Fitting a minibinder to a DinB family protein

A surface that mixes aromatic rings with charges of both signs poses a chemical problem: a binder must cover the nonpolar parts without stripping water from charged groups and leaving them unpaired. The site considered here, on a DinB family protein from Chloroflexota, was such a surface, and the binder was a helical miniprotein of 66 residues. All structures were computed, and each mutation's effect was inferred from the predicted interface rather than measured.

Target sequence: MTTWGARFYGDPCRECGYSWAISPEEATALILDAPRRYAELLDSADGSARHPDLTWSVKAYVSHVADNLRTWAERIVSATTAGQTLVRPFEQDDLAEVRGYEHMALETALWSLGHSANIWADAVAGIDDLDLVLEHPERGMLSLAEVILTVAHDTAHHEWDIRRSLGS

Starting binder: SLEEFLRPIIEVLIEILEKSGDKGVFPYIMAVDDIIQKNKELLSKEFFEFFEELLAKGRKVMEHSN

Predicted starting complex, target first:
């Protein structure tokens, strides 16, 4: 498979080790497991740690991953129910500021991640055709199969960012 | 040569990423990647390393995936 992500980040990802060769089913399982993995990783943490190479604290990345799940779930549902295949990206730093990622308690962000994973699962369950294509102005043409792999990478990549922020 | 044709394009894309971080360049980066992958035998090792410089700068801009 030669997805945009595999070419751009490497396969496996040069930083986090995520394999782009997994199936959409395997990628969905990784996404649904993310709330458990993040909760275990962050047990007894306050979320304020920040790696000097990164823009955000740990808790901000948890909110980002949660919101990214909901955003992509909405994009999927809009495509599968209404034929809306043109994606409008967000400026992620603006979104972080508006939603207060750096001021939200870690426990709230983790709850949001769990809730967002359920919303994601419902959106994926509604897909009839994994070959349906979305048009993304930054990423180009993405099939829904590629979207699932890309979202799974987001959960794995930011889990890696969190680990290095914690020093482990 | 193909390297001579592509090099100024890559330099412009690097400059845009460095000055503005404009994510609108990513489709152009991937178009260059496609040309490179289809013509590997015409390209030097040094040129591949130069292209990897562009990809690395792009990955830094994409820190908060969208």
């Amino acid at each position: 498979m030669t997805t945009w992500g595999a070419r751009f980040y490497g396969d496996p990802c040069r930083e986090c080790g995520y394999s782009w060769a997994i199936s959409p089913e395997e990628a969905t399982a990784l996404i649904l497991d993310a709330p458990r993995r993040y909760a275990e990783l962050l047990d007894s943490a306050d979320g304020s740690a920040r790696h000097p190479d990164l823009t955000w604290s740990v808790k901000a990345y948890v909110s980002h991953v949660a919101d990214n799940l909901r955003t992509w779930a909405e994009r999927i549902v809009s495509a599968t129910t209404a034929g809306q295949t043109l994606v409008r990206p967000f400026e992620q730093d603006d979104l972080a500021e508006v939603r207060g990622y750096e001021h939200m308690a870690l426990e709230t962000a983790l709850w949001s991640l769990g809730h967002s994973a359920n919303i994601w699962a419902d959106a994926v369950a509604g897909i009839d055709d994994l070959d349906l294509v979305l048009e993304h102005p930054e990423r180009g043409m993405l099939s829904l199969a590629e979207v699932i792999l890309t979202v799974a990478h987001d959960t794995a990549h930011h889990e890696w960012d969190i680990r290095r922020s914690l020093g482990s | 040569s193909l390297e001579e044709f592509l090099r100024p394009i890559i330099e412009v894309l690097i400059e845009i990423l460095e000055k503005s971080g404009d994510k609108g360049v990513f489709p152009y980066i991937m178009a260059v990647d496609d040309i490179i992958q289809k013509n590997k035998e015409l390209l030097s090792k040094e040129f591949f390393e130069f292209f990897e410089e562009l990809l690395a700068k792009g990955r830094k801009v994409m820190e908060h995936s969208n």

In the starting model, the binder's second helix lay against target W4, R7, F8 and E138, and its third against target F8 and Y9. Its tail, residues 63 to 66, made largely polar contacts. Each round mutated the working design, the best so far, and only predicted improvements were carried forward.

Round 1 introduced P27A/D33I, which was predicted to lose on binding against the starting design. In the second helix, P27 had rested on target E138 and D33 had formed a salt bridge with target R7. Isoleucine cannot pair with a charge, which may have mattered, but the variant could not be placed reliably and neither mutation could be singled out.

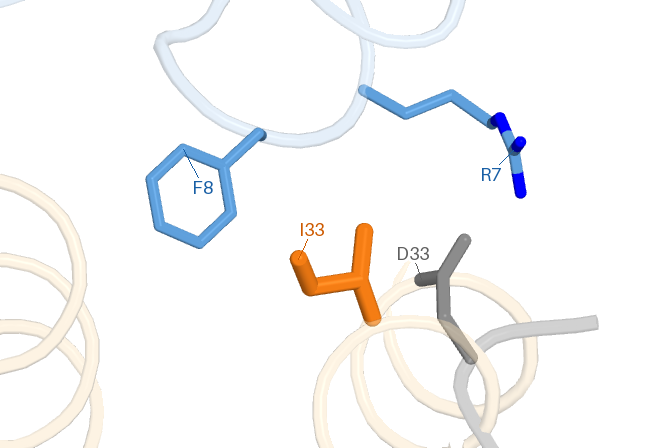
D33I beside target R7 and F8, with the old side chain gray, the new one orange and target residues blue. The close-ups each come from a single predicted structure, whose polar contacts are dashed; a bond that most other predictions lack is treated as absent in the text.

Round 2 tried S65Q/N66D on the target, a probable wash. In the tail, Q65 kept the serine's hydrogen bond to target R139 and added one to target Y9. D66 formed a salt bridge with target R75, which N66 had bonded through its backbone. Such polar gains may only have repaid the cost of shedding water, and the pair was not kept.

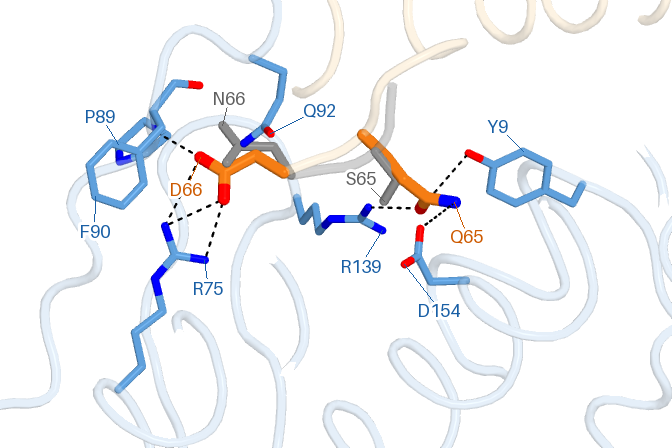
S65Q/N66D among target Y9, R75, F90 and R139.

In round 3, K23N/N66K appeared to compromise predicted binding. N23, in the second helix, still lay against target E138 and gained a hydrogen bond to it. K66, however, found no lasting partner, whereas N66 had touched target R75, P89, F90 and H136. Binder E63 also lost its bonds to target T55. A lysine may have been unwelcome near the target's arginine, although it was not tested alone.

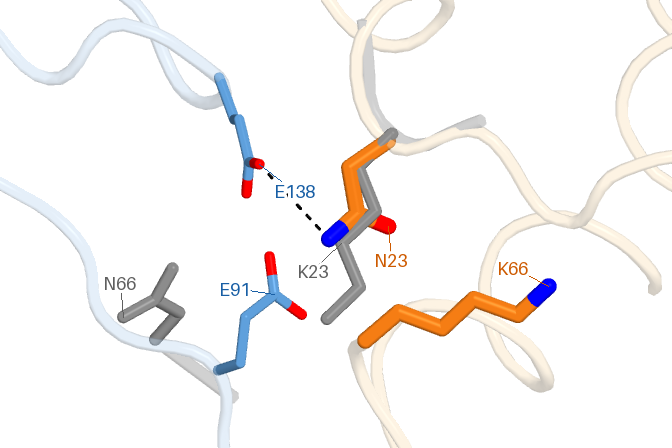
K23N/N66K with target E91 and E138, the old binder laid onto the new pose.

Round 4 modelled F26W/L55V/R59H, which appeared to impair binding. All three original residues, drawn from the second and third helices, had pressed against target F8, and R59 had also hydrogen-bonded to its backbone. No dependable pose emerged. Enlarging one side chain while shortening two plausibly spoiled the fit around that ring.

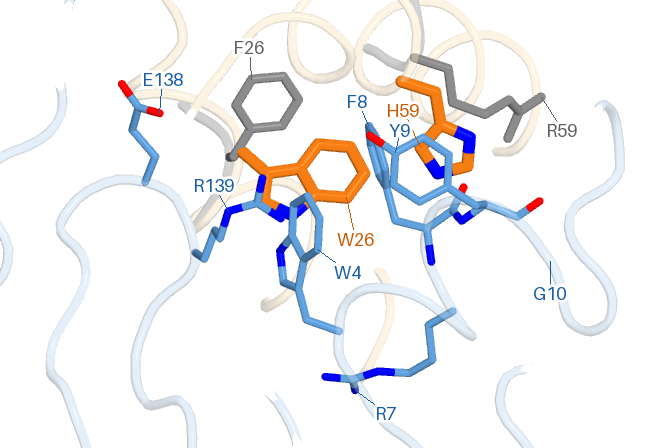
F26W and R59H near target W4, F8 and Y9, the variant laid onto the earlier design's pose.

In round 5, Q37E appeared inconsequential for predicted binding. Neither side chain at this second-helix position held a steady contact with the target. Elsewhere, binder S65 gained a backbone hydrogen bond to target R139, while binder P27 and N66 lost contacts. The starting sequence remained the working design.

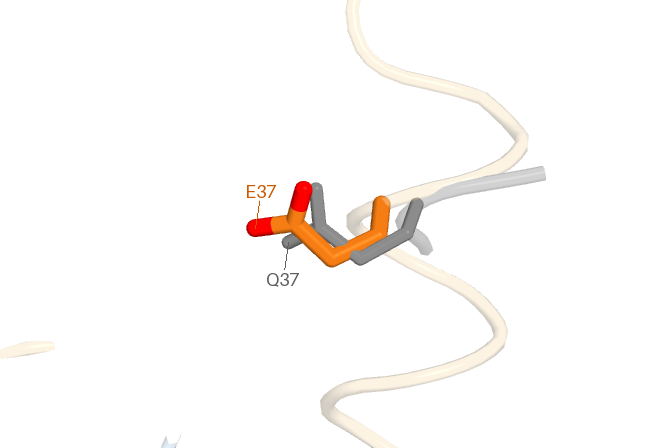
Q37E, with no target residue close enough to be drawn.

For F26I/Q37E/E63Q, in round 6, the predicted binding outlook was positive. I26 touched target W4 as well as F8, where phenylalanine had met only F8. In the tail, Q63 kept the glutamate's hydrogen bond to target Y61 but not those to T55. E37 still had no partner, and binder E52 settled against target R14. A branched aliphatic group may have fitted the two rings better, though its contribution was not isolated. This became the working design.

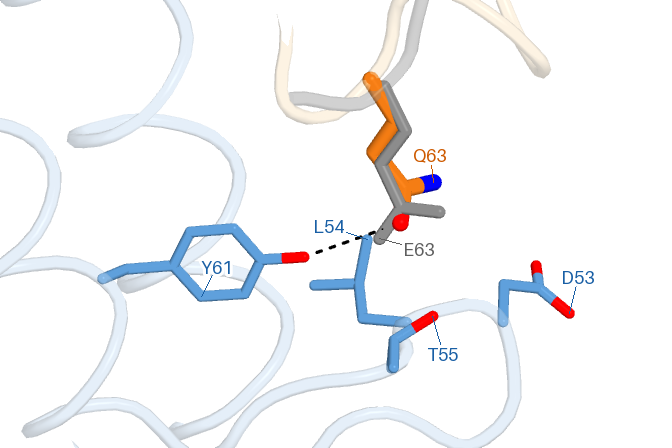
E63Q beside target D53, L54, T55 and Y61.

Round 7 brought D33N/E52Y, which was predicted to lose on binding against the new working design. D33 and the third helix's E52 had formed salt bridges with target R7 and R14 respectively, and their neutral replacements only grazed those arginines. Binder L55 also lost its contact with target F8, and binder R59 its bond to that backbone. The likely cost was giving up charge pairs without gaining packing in return.

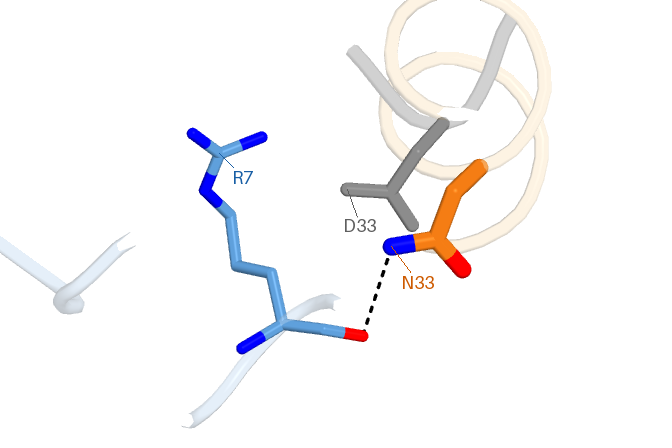
D33N beside target R7.

Round 8 tried L55F/R59Q on the target, a probable impairment and a large one. L55 and R59 had both leaned on target F8 from the third helix, and the variant had no trustworthy placement. Glutamine may have been too short to reproduce the arginine's backbone bond, or phenylalanine too bulky for the leucine's place.

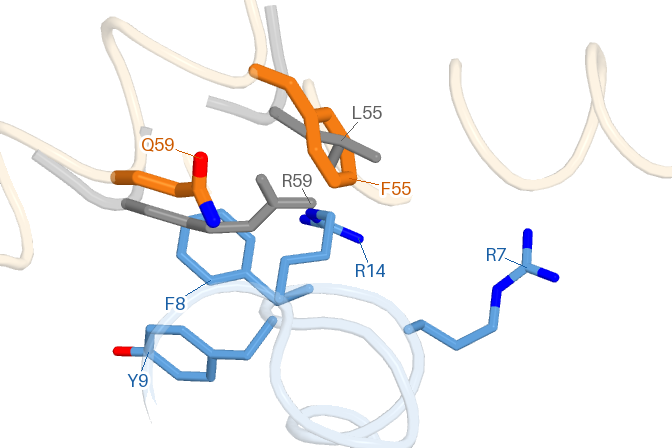
L55F/R59Q near target R7, F8, Y9 and R14.

In round 9, M30D/R59I/Q63L appeared to compromise computed binding severely. M30, in the second helix, had covered target W4, R7 and F8. The binder now sat differently, with D30 paired to target R75, while I59 and L63 kept none of the old contacts with target F8, Y9 and Y61. Putting a charge against aromatic rings while removing hydrogen-bonding groups probably undid the original arrangement.

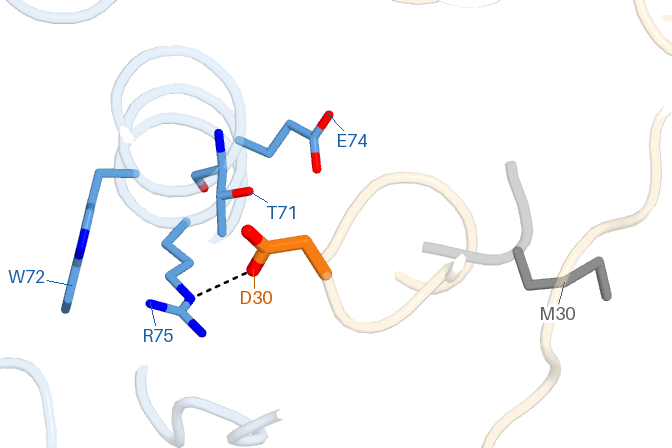
M30D near target T71, W72, E74 and R75, the old binder laid onto the new pose.

Round 10 modelled M30I alone, and it appeared to impair binding. Isoleucine kept contact with target W4 and reached R139, but gave up R7 and F8, and binder I26 slipped off target F8 too. Being nonpolar was evidently not sufficient here. Methionine's long, flexible chain probably followed this surface better than a short, branched one.

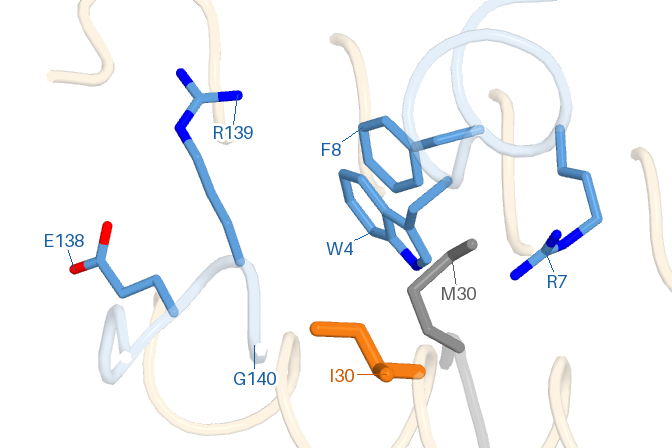
M30I among target W4, R7, F8 and R139.

In round 11, E52L/Q63F/S65E appeared detrimental to predicted binding. L52 lost the salt bridge to target R14. In a shifted pose, F63 exchanged a hydrogen bond to target Y61 for packing against target Y9, H153, H157 and H158. E65 left target R139 and paired with target R164, but lay near the like charge of target D161. The new contacts seemingly failed to repay those lost.

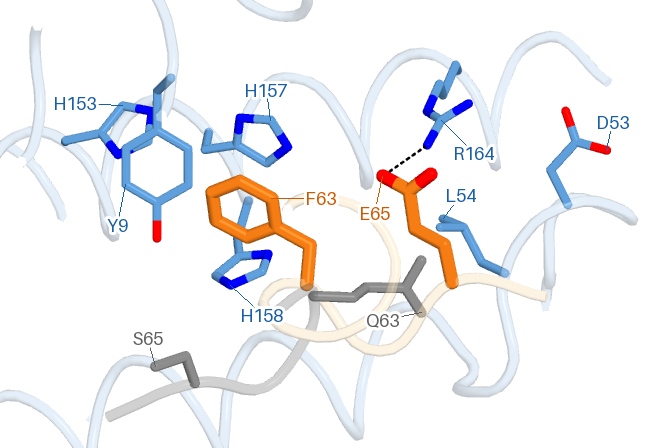
Q63F and S65E with target Y9, L54, H153, H157, H158 and R164.

For G58M, in round 12, the predicted binding outlook was strongly negative. G58, in the third helix, had just brushed target F8, and with methionine there the model could not settle on a pose. A glycine at an interface can look like a gap to fill, but its lack of a side chain may be what lets a partner's ring approach.

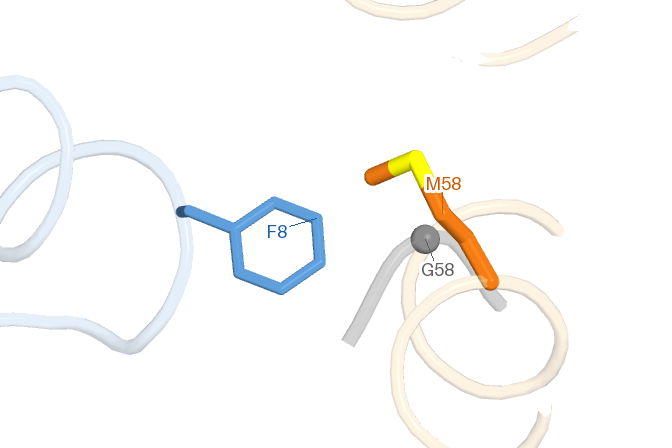
G58M beside target F8.

Round 13 introduced Q63K/H64K, which was predicted to lose heavily on binding against the working design. Binder H64 had nestled among target T55, W56, Y61 and Q92, hydrogen-bonding to Y61 and D93. K64 made only a backbone bond with target Q92, while K63 left target Y61 for a salt bridge with target E15 and a backbone bond to Q92. New charge pairs apparently could not replace a ring that both packed and bonded.

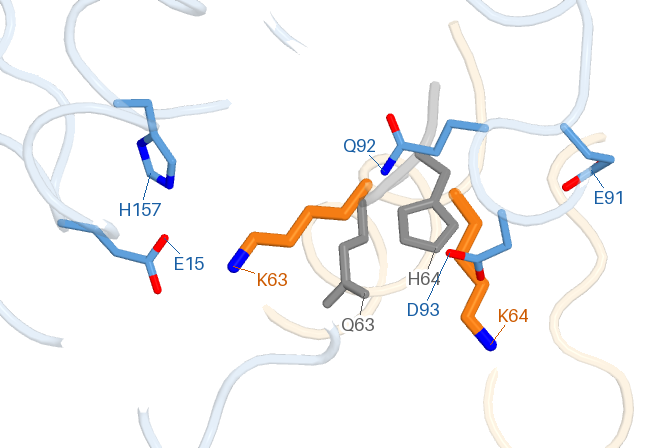
Q63K/H64K with target E15, E91, Q92 and D93, the old binder laid onto the new pose.

Round 14 tried G58F on the target, a probable severe impairment. Where glycine had scarcely met target F8, the new ring lay against both W4 and F8, but binder I26 lost its hold on those same residues. With both methionine and phenylalanine faring so poorly, the simplest inference was that bulk at position 58 crowded the existing packing.

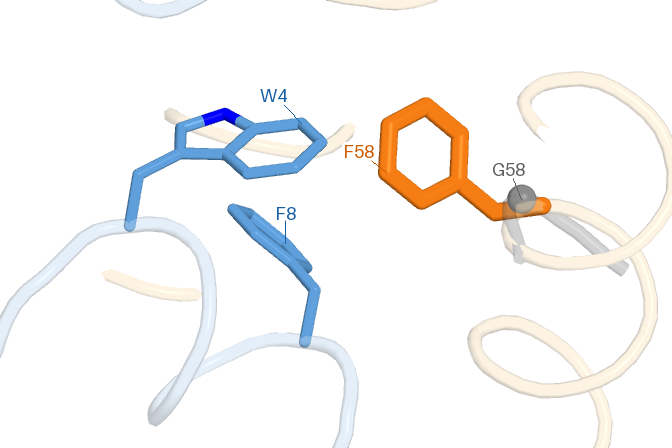
G58F against target W4 and F8.

In round 15, P27K/D33Y appeared to boost computed binding. Position 27 went from resting on target E138 to a backbone-to-backbone hydrogen bond with it, perhaps because lysine has the amide hydrogen that proline lacks. Y33 replaced the salt bridge to target R7 with packing. An aromatic ring can lie favorably against arginine, an option unavailable to the isoleucine and asparagine tried earlier. The credit could not be divided, and both mutations entered the working design.

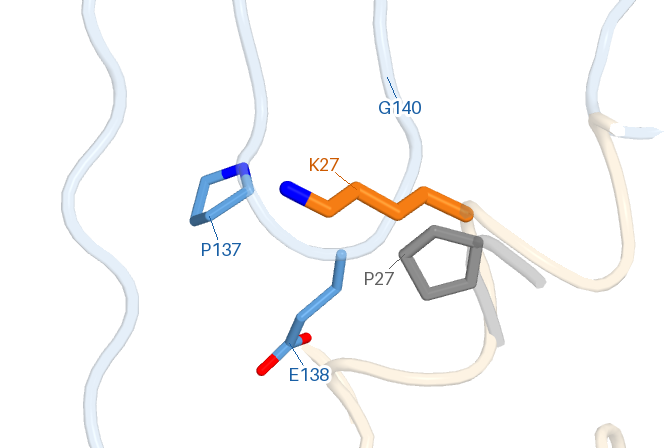
P27K beside target P137, E138 and G140.

Round 16 modelled N66V, which appeared to enhance binding. The terminal asparagine had contacted target R75, P89, F90 and Q92. Valine moved onto target Y9, H153, H157 and H158, with its backbone bonded to target R139. A compact nonpolar group could plausibly shelter among these rings more readily than the asparagine, aspartate or lysine seen before. Binder K23 also gained a salt bridge with target E91. This single mutation was carried forward.

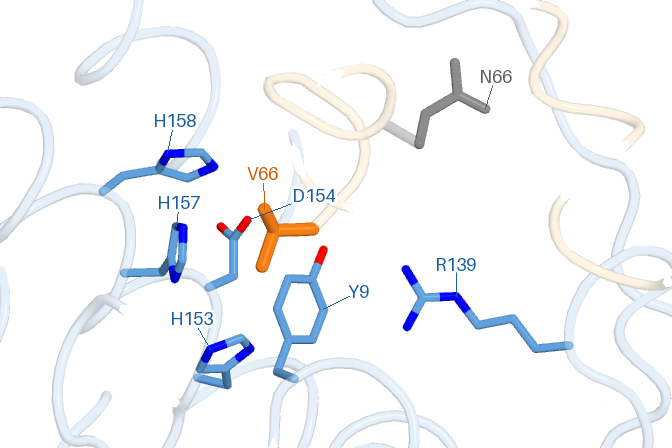
N66V with target Y9, R139, H153, H157 and H158, the old binder laid onto the new pose.

In round 17, L55F/R59K appeared highly detrimental to predicted binding. Both new residues still touched target F8, and K59 paired with target E15, but the arginine's bond to the F8 backbone and its packing on target Y9 and R14 were gone. Binder M30 and Y33 lost contacts too. Positive charge alone may not have replaced arginine, although L55F, also present in round 8, could have been responsible.

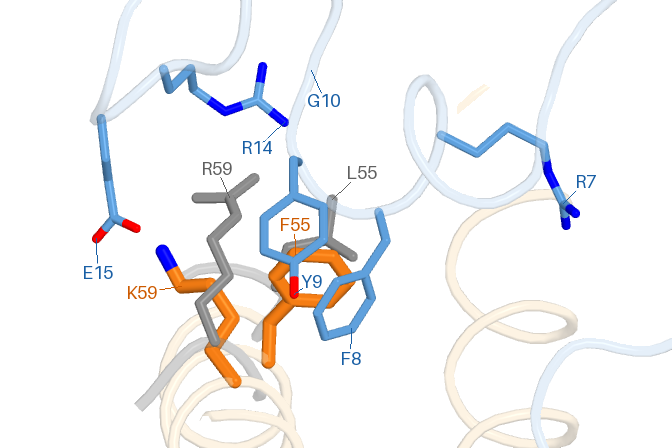
L55F/R59K near target F8, Y9, R14 and E15.

For M30R/Y33D/H64R, in round 18, the computed binding outlook was neutral. R30 left target R7 and F8 but stayed on W4 and paired with target E146, while D33 restored the salt bridge to target R7. Unlike the earlier lysine, R64 remained against target T55 and W56, and it paired with target D93. These gains may have offset the loss of binder I26's packing on target W4 and F8. The working design stood unchanged.

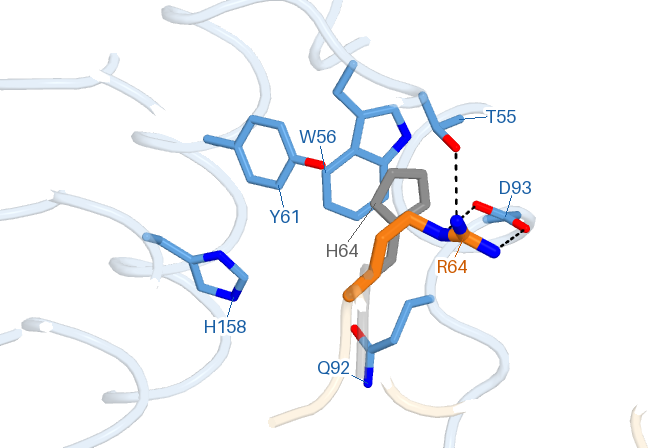
H64R among target T55, W56, Y61 and D93.

The best design overall was therefore that of round 16, carrying F26I/P27K/D33Y/Q37E/E63Q/N66V, and it was predicted to bind far better than the start.

Final binder: SLEEFLRPIIEVLIEILEKSGDKGVIKYIMAVYDIIEKNKELLSKEFFEFFEELLAKGRKVMQHSV

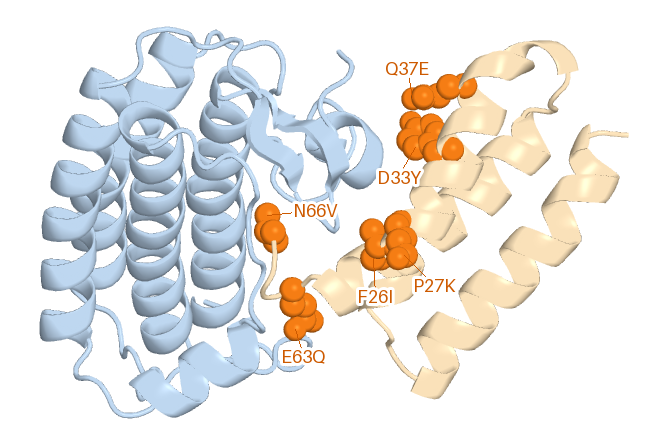
The final complex, with the target pale blue, the binder pale orange and side chains that differ from the start as orange spheres.

Taken together, the predictions favored a close, uncrowded fit around target W4 and F8, supplied by the aliphatic binder residues I26, M30, L55 and M62, with G58 leaving room and R59 bonding to the target backbone. At the edge they favored partners for the target's charges: binder Y33, D34 and E37 around target R7, binder E52 against target R14, and binder K23 against target E91. In the tail they favored a residue at 64, histidine or possibly arginine, able to pack on target W56 while bonding to D93, and a small nonpolar residue at 66 against target Y9 and the nearby histidines.

Single mutations argued against bulk at binder position 58 and isoleucine at 30. Less certainly, because the changes came in combinations, the predictions also disfavored replacing binder L55 and R59, removing the acid at 52, and placing aspartate at 30 or lysine at 64 or 66.